Target, Cupin type-2 domain-containing protein: MSQFEKRFVHDEDLTWETVGEGLRRKIMSYDNNVMMVKVAFEKGAIGSLHSHYHTQISYVESGAFEITIEGKTEVLKQGDTYYIPPHIVHGAVALEAGVLVDVFAPFREDFV

Starting binder: SFAEEVREAVKRMSPDELADRLVEARERAVREGDTEVQRFFLIAAREAYKSSENALKFFEAVARGDKEAARKYLREFMKEEGGFERLLEIVR

Modelled complex:
Amino acid sequence: MSQFEKRFVHDEDLTWETVGEGLRRKIMSYDNNVMMVKVAFEKGAIGSLHSHYHTQISYVESGAFEITIEGKTEVLKQGDTYYIPPHIVHGAVALEAGVLVDVFAPFREDFV
Amino acid sequence: SFAEEVREAVKRMSPDELADRLVEARERAVREGDTEVQRFFLIAAREAYKSSENALKFFEAVARGDKEAARKYLREFMKEEGGFERLLEIVR
């Protein structure tokens, strides 16, 4: 809740939460319409195949990832993005330790 | 390994039972943080994409937790030419 409608977010003020093996998450800011999070992956860590009704755009802040969308896999590296329409099955494997910046619309109510 | 367990299940189970088992196994793996099983499903979806639309739709239904759709697409895939043998290749 402390990140709700926060206008200015300084990354160093936030702490990582472990959300799976080799996965940590940091909620940057959100309101009812949009949410930005960072997900840190250890090398080889997996964002499991799943879907959700939220639209997602993700940005590779660092590292390299195998991104699977509707079964098709592409390697994305720093600076690259990908787009997940509502309900589209997707997953990720970190090829090196790295960070994904995920933007959801609407916000992920299940994260808070 | 989980892949070996799935290959054995493919040989013994009906499509409906196999579909139900894989949906449940994926859900458990996510809940418990089982990366071996999570990786299996990622790899299987990639291999299914190369093999058949029905096979891909099966693994996508598994990822959604949709047992009814998973049963349907697995039945359809198993009707395809070489479907049984191709499934064994996908889950190798």

The structures and binding effects below were computed rather than measured, so each should be read as a prediction.

## Round 1: R46->K

Binder R46, on helix 3, formed a salt bridge with target E66 and lay against target T73. Changing it to lysine brought a large predicted loss, and the starting design was kept. The variant could not be placed reliably on the target. Since lysine preserves the positive charge, arginine's longer reach or its branched, hydrogen-bonding guanidinium group probably mattered.

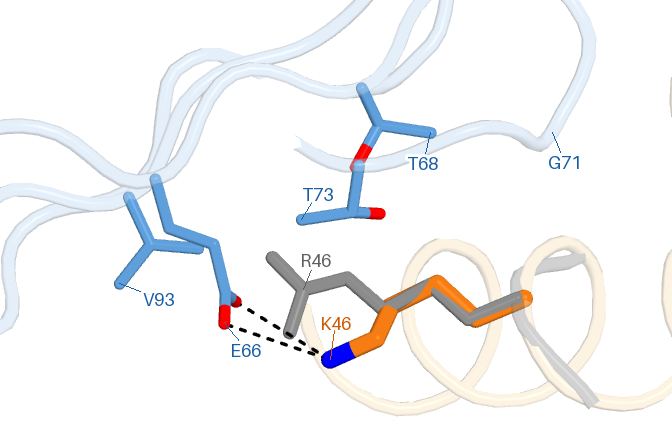
R46->K near target E66, T68 and T73, with the old side chain in gray, the new one in orange and target residues in blue. Only one of the repeated predictions is pictured each time, with dashes for its possible hydrogen bonds; the text counts only contacts that most of the models share.

## Round 2: L56->N

On binder helix 4, asparagine replaced L56, which rested against target E70. The variant was expected to be a much weaker binder than the starting design and was dropped. Its binding position was uncertain, but a shorter, polar side chain may have covered the nonpolar stem of E70 less well.

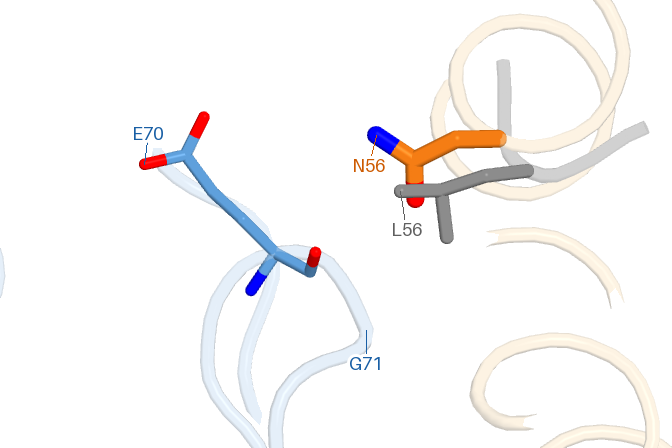
L56->N beside target E70 and G71.

## Round 3: I90->L

I90, on binder helix 6, had no consistent contact with the target and was changed to its isomer leucine. The variant underperformed the starting design in silico, so I90 stayed. No dependable binding arrangement emerged, and interface contacts did not explain the loss. Packing within the binder may have been disturbed.

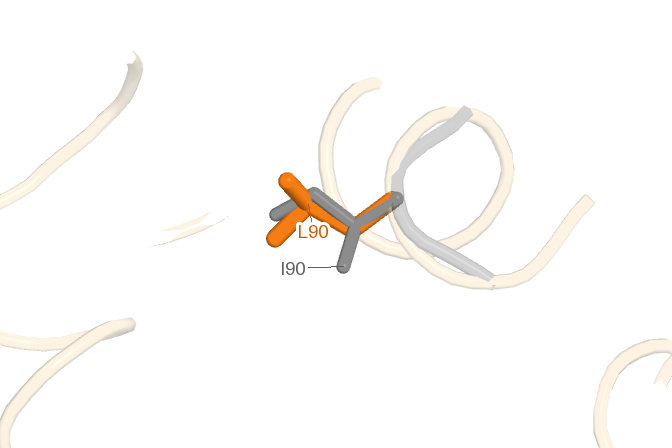
I90->L, with no target residue near enough to be shown.

## Round 4: R46->N

Asparagine took the place of binder R46, the partner of target E66 and T73. This edit was predicted to destabilize the starting complex severely and was discarded. The binder's placement was unresolved. A short, neutral amide cannot form a salt bridge, so losing the pairing with E66 was a plausible cause.

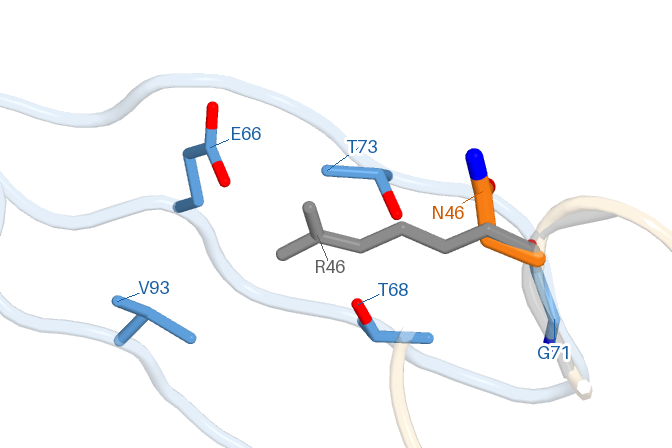
R46->N laid onto the earlier design's pose, near target E66, T68 and T73.

## Round 5: T35->R, Y49->N and K79->G

Three binder residues changed together. On helix 3, T35 touched and hydrogen-bonded to target E21, while Y49 lay against target G71 and K72. K79, on helix 5, had no regular target partner. The combination was expected to enhance affinity and became the best design so far.

R35 formed salt bridges with target E21 and E42, hydrogen-bonded to the K43 backbone and ran along G44, A45 and I46. N49 retained only the contact with target G71, and G79 gained no partner. Binder Q38 traded packing for a hydrogen bond with target S48, while binder R39 lost its bond to the target G44 backbone and R46 its packing against target T73. An arginine linking two acidic loop residues seemed the likeliest source of the gain, although this round did not separate the edits.

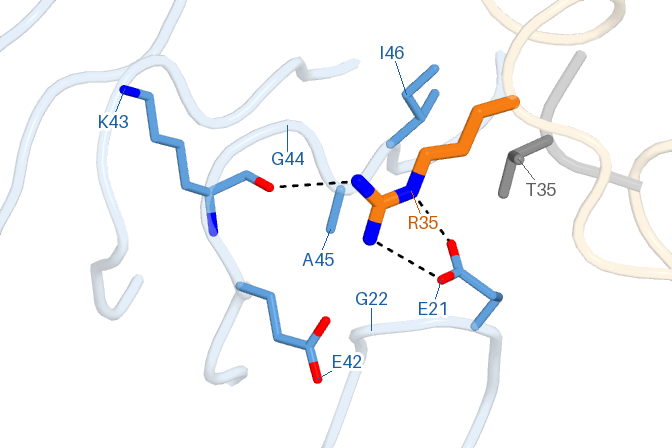
T35->R among target E21, E42, K43, G44, A45 and I46.

## Round 6: R35->T, R46->K and N49->F

Binder R35, which linked target E21 and E42, reverted to threonine. Lysine replaced R46, now only grazing target E66, G71 and T73, and phenylalanine replaced N49 beside target G71. The result was a large predicted loss against the round 5 design, and no edit was retained. The variant had no reliable placement. Removing the R35 network probably contributed, but the other edits could have as well.

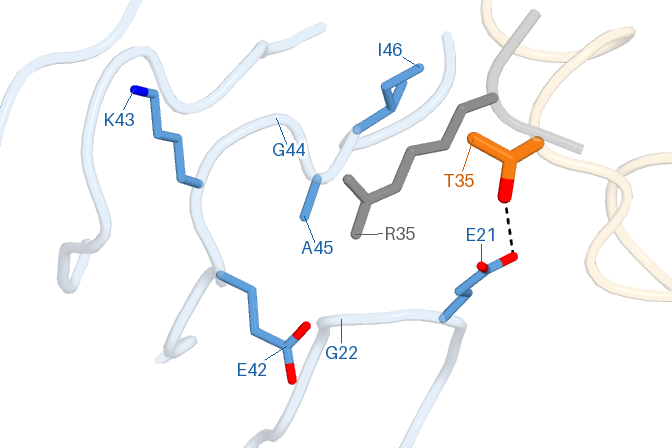
R35->T with target E21, E42 and the G44 to I46 stretch.

## Round 7: R46->K

Lysine alone was substituted for binder R46, which lightly touched target E66, G71 and T73 in the round 5 design. The edit was expected to reduce affinity and was not kept. K46 still brushed G71 and T73 but no longer reached E66, again suggesting that charge needed to come with arginine's length and shape.

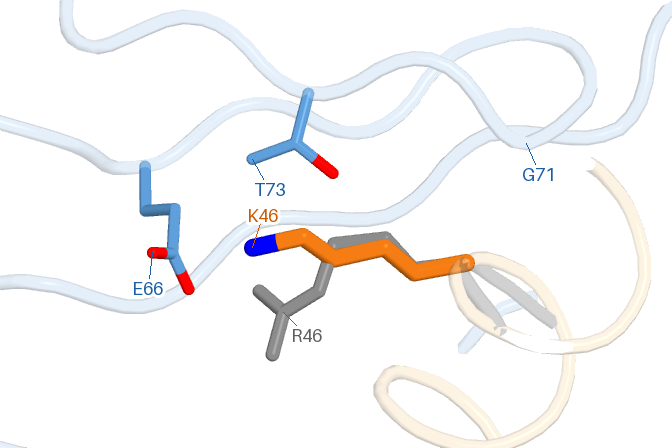
R46->K next to target E66, G71 and T73.

## Round 8: R35->Q, R39->Y and R46->Y

Three arginines on binder helix 3 were replaced. R35 had paired with target E21 and E42, R39 had skimmed target G44 and I46, and R46 had sat loosely by target E66, G71 and T73. This variant greatly underperformed the best design so far in silico and was set aside. Its contacts could not be assigned with confidence. Stripping positive charge from a helix facing several glutamates was a likely cause, though no single edit could be blamed.

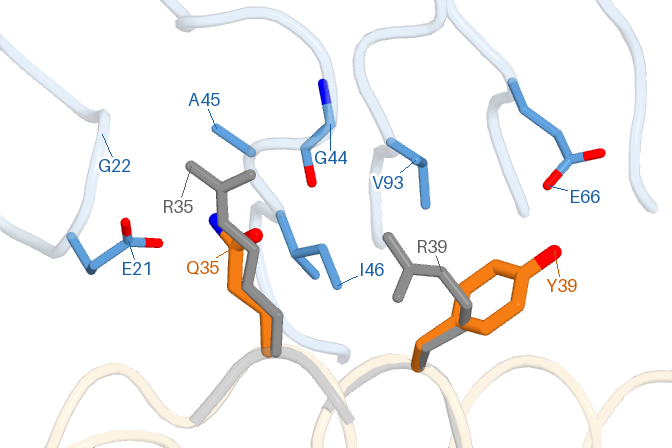
R35->Q and R39->Y laid onto the earlier design's pose, near target E21, G44, I46 and E66.

## Round 9: E60->L

Binder E60, on helix 4, leaned against target V89 and was changed to leucine. A predicted loss followed, so glutamate remained. L60 touched both V89 and target E70, and binder L42 gained contact with target T68, but binder L56 lost its contact with E70. The added nonpolar packing may have displaced a more useful interaction.

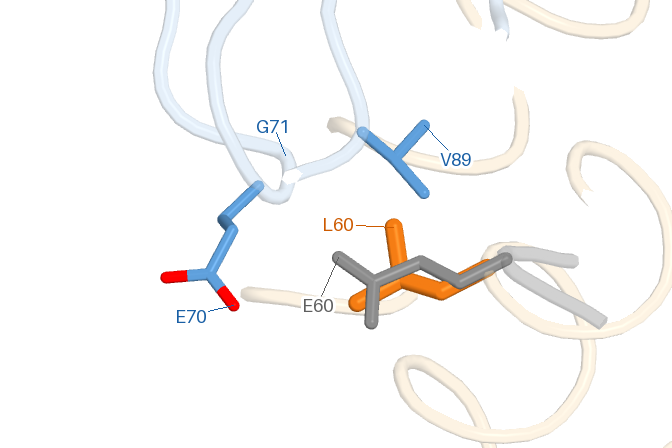
E60->L alongside target E70, G71 and V89.

## Round 10: R46->E

This edit reversed the charge of binder R46, which made glancing contact with target E66, G71 and T73. It was predicted to destabilize the complex and was rejected. E46 kept faint contact with G71 and T73 but none with E66, consistent with repulsion between the two carboxylates as well as a shorter reach.

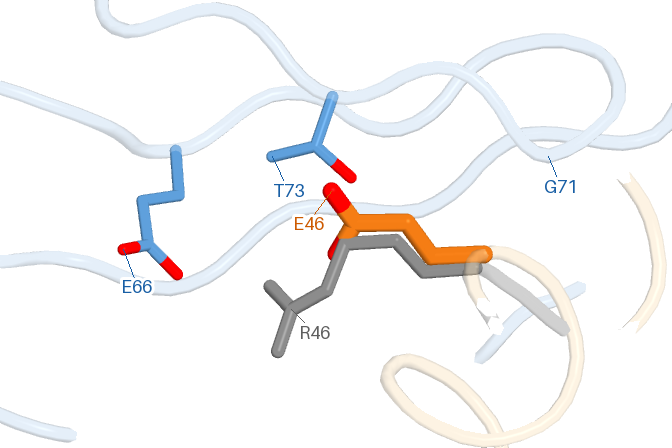
R46->E near target E66, G71 and T73.

## Round 11: A63->V

Valine replaced A63, a helix 4 binder residue seated against target L49. The variant was expected to be a weaker binder, and alanine was retained. V63 touched target L49, H50 and V89, and binder Q38 added packing against target S48. However, binder R35 lost its interactions with target E42, K43 and G44. The extra bulk may have shifted the binder enough to loosen that network.

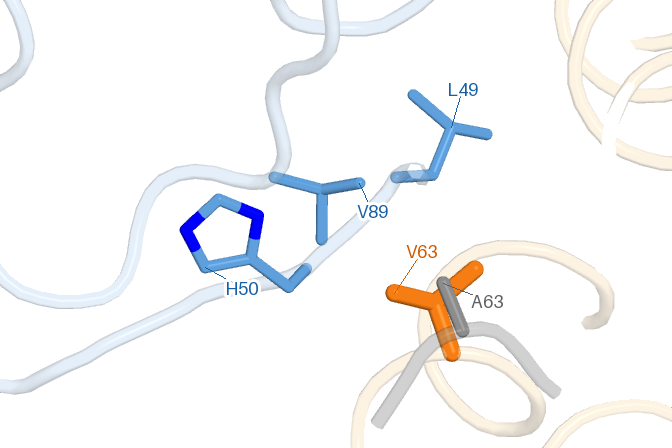
A63->V facing target L49, H50 and V89.

## Round 12: R35->Y, L42->W and R46->N

Along binder helix 3, tyrosine replaced R35, the partner of target E21 and E42, and tryptophan replaced L42, which sat against target L49 and G91. R46, at the edge of target E66, became asparagine. Together the edits were expected to reduce affinity sharply, leaving the round 5 design in place. No trustworthy binding position was found. Lost charge pairing and crowding by the aromatic rings were both possible causes.

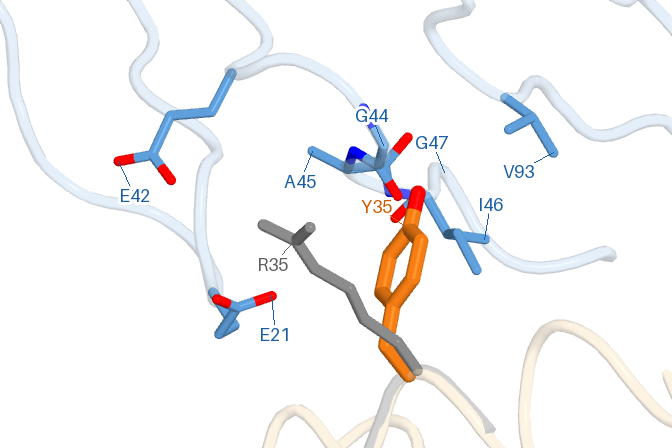
R35->Y laid onto the earlier design's pose, with target E21, E42, G44, A45 and I46.

## Round 13: R26->H

R26, on binder helix 2, hydrogen-bonded to the backbone of target L49 and was changed to histidine. The edit was predicted to stabilize the complex greatly, making this the best design so far. H26 bonded to the same backbone, so the contacts alone did not explain the gain. A compact ring might make that bond while giving up less flexibility than a long arginine.

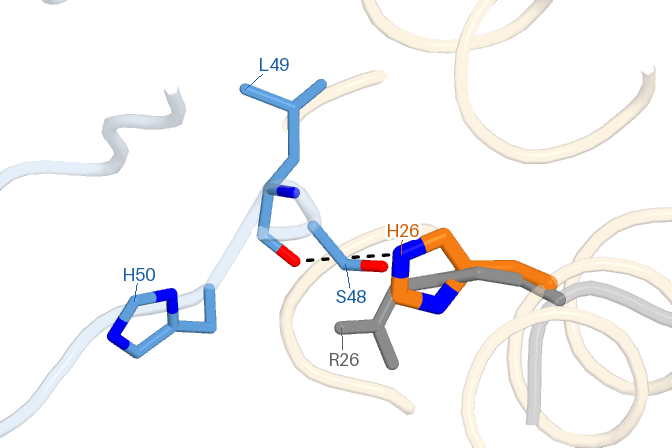
R26->H beside target S48, L49 and H50.

## Round 14: N49->K

Lysine was introduced at binder N49, which rested on target G71. In silico, the variant underperformed the round 13 design and was not carried forward. K49 touched target G71 and K72 and hydrogen-bonded to the E70 backbone. The cost of fixing a flexible, positive side chain beside K72 may have outweighed those additions.

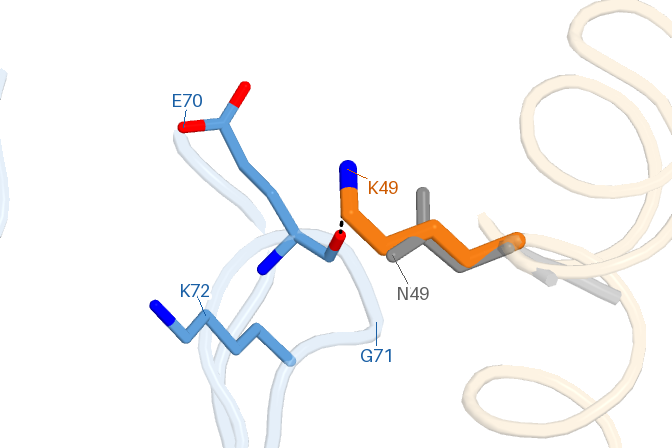
N49->K with target E70, G71 and K72.

## Round 15: L42->I

Binder L42, in contact with target L49 and G91, became isoleucine. This variant was expected to be a stronger binder and took over as the best design so far. I42 kept the L49 contact and gave up G91, while binder R46 formed a salt bridge with target E66 again. Branching closer to the backbone may have let helix 3 settle in a position that favored this charge pair.

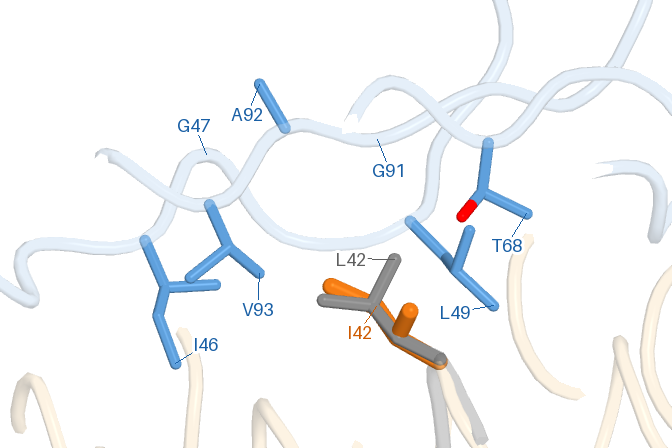
L42->I among target I46, L49, T68 and G91.

## Round 16: L56->M

Methionine replaced binder L56 where it lay against target E70. The predicted loss relative to the round 15 design was large, and leucine stayed. M56 made only marginal contact with E70. Taken with the asparagine result, this suggested that the site favored leucine's branched, nonpolar shape and that hydrophobicity alone was insufficient.

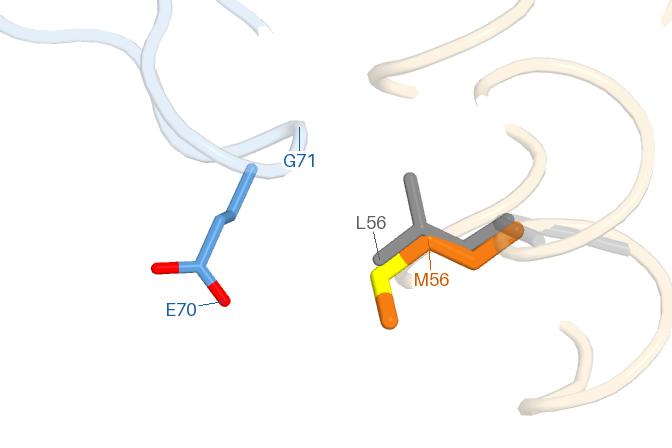
L56->M next to target E70 and G71.

## Round 17: G33->A

G33, in a binder loop that just brushed target E21, was changed to alanine. The edit was expected to reduce affinity and was discarded. A33 pressed against E21, but binder R35 lost its salt bridge to that residue. The added methyl group appeared to exchange a charge interaction for less valuable packing, and it may also have constrained the loop.

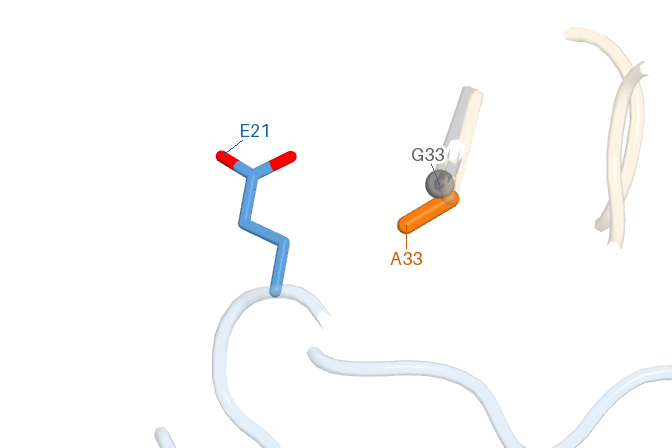
G33->A beside target E21.

## Round 18: A63->S

Serine added a hydroxyl group to binder A63, the neighbor of target L49. The variant underperformed the best design so far in silico and was dropped. S63 still touched L49, so no lost contact accounted for the result. A polar group was probably costly beside this leucine, which together with the valine result pointed to a site suited to something both small and nonpolar.

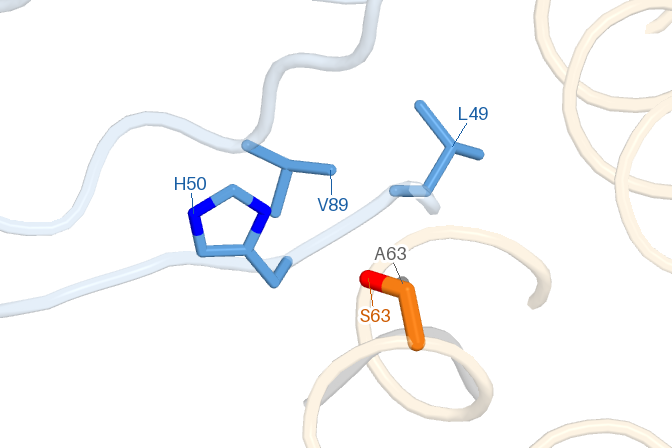
A63->S near target L49, H50 and V89.

## Round 19: R35->S

Binder R35 was shortened to serine. It had formed salt bridges with target E21 and E42, hydrogen-bonded to the K43 and G44 backbones and stretched along G44 to I46. The edit was predicted to destabilize the complex strongly, so arginine was kept.

S35 made only a hydrogen bond to E21. Binder Q38 reverted from hydrogen bonding to packing at target S48, binder R39 bonded to the target G44 backbone, and binder I42 touched target G91. These adjustments apparently could not replace arginine's network, and the single edit supported a major role for R35.

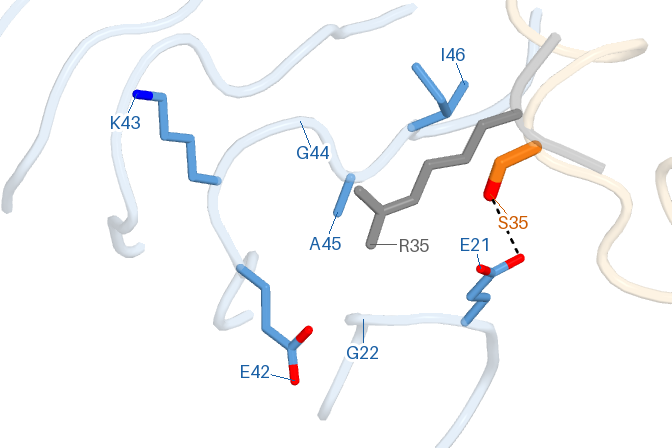
R35->S among target E21, E42, K43, G44, A45 and I46.

## The best design overall

The round 15 design was the overall best and was expected to be a much stronger binder than the start. It carried R26->H, T35->R, L42->I, Y49->N and K79->G.

Final binder: SFAEEVREAVKRMSPDELADRLVEAHERAVREGDREVQRFFIIAAREANKSSENALKFFEAVARGDKEAARKYLREFMGEEGGFERLLEIVR

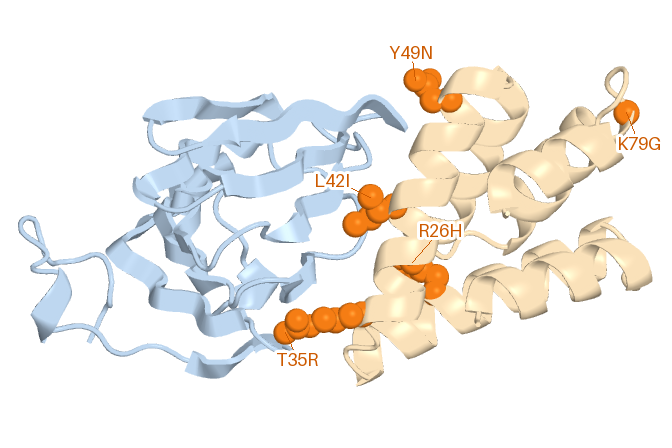
The whole final complex, with the target in pale blue, the binder in pale orange and side chains that differ from the start as orange spheres.

## What this target wants from a binder

The predictions favored a helix presenting arginines to the target's glutamates. Binder R35 linked target E21 and E42 and the adjoining backbone, while binder R39 and R46 both paired with target E66 in the final model. Every variant that replaced R35 or R46 brought a predicted loss, even with lysine at 46.

Around target L49, the models preferred compact binder residues: histidine at 26 for the backbone hydrogen bond, with isoleucine at 42 and alanine at 63 for nonpolar contact. Leucine at 56 suited target E70, and asparagine at 49 was preferred to lysine beside target G71 and K72. Binder Q38 completed the interface at target I46 and S48, along with binder E60 and R64 at target V89. R64 also bonded to the target H87 backbone, though neither it nor Q38 was varied.

The predictions argued against removing those arginines, reshaping L56, adding bulk or polarity at 63, or placing alanine at 33 or leucine at 60. Extra contacts at an edited residue often came with a predicted loss, particularly when an existing salt bridge or packing interaction disappeared elsewhere.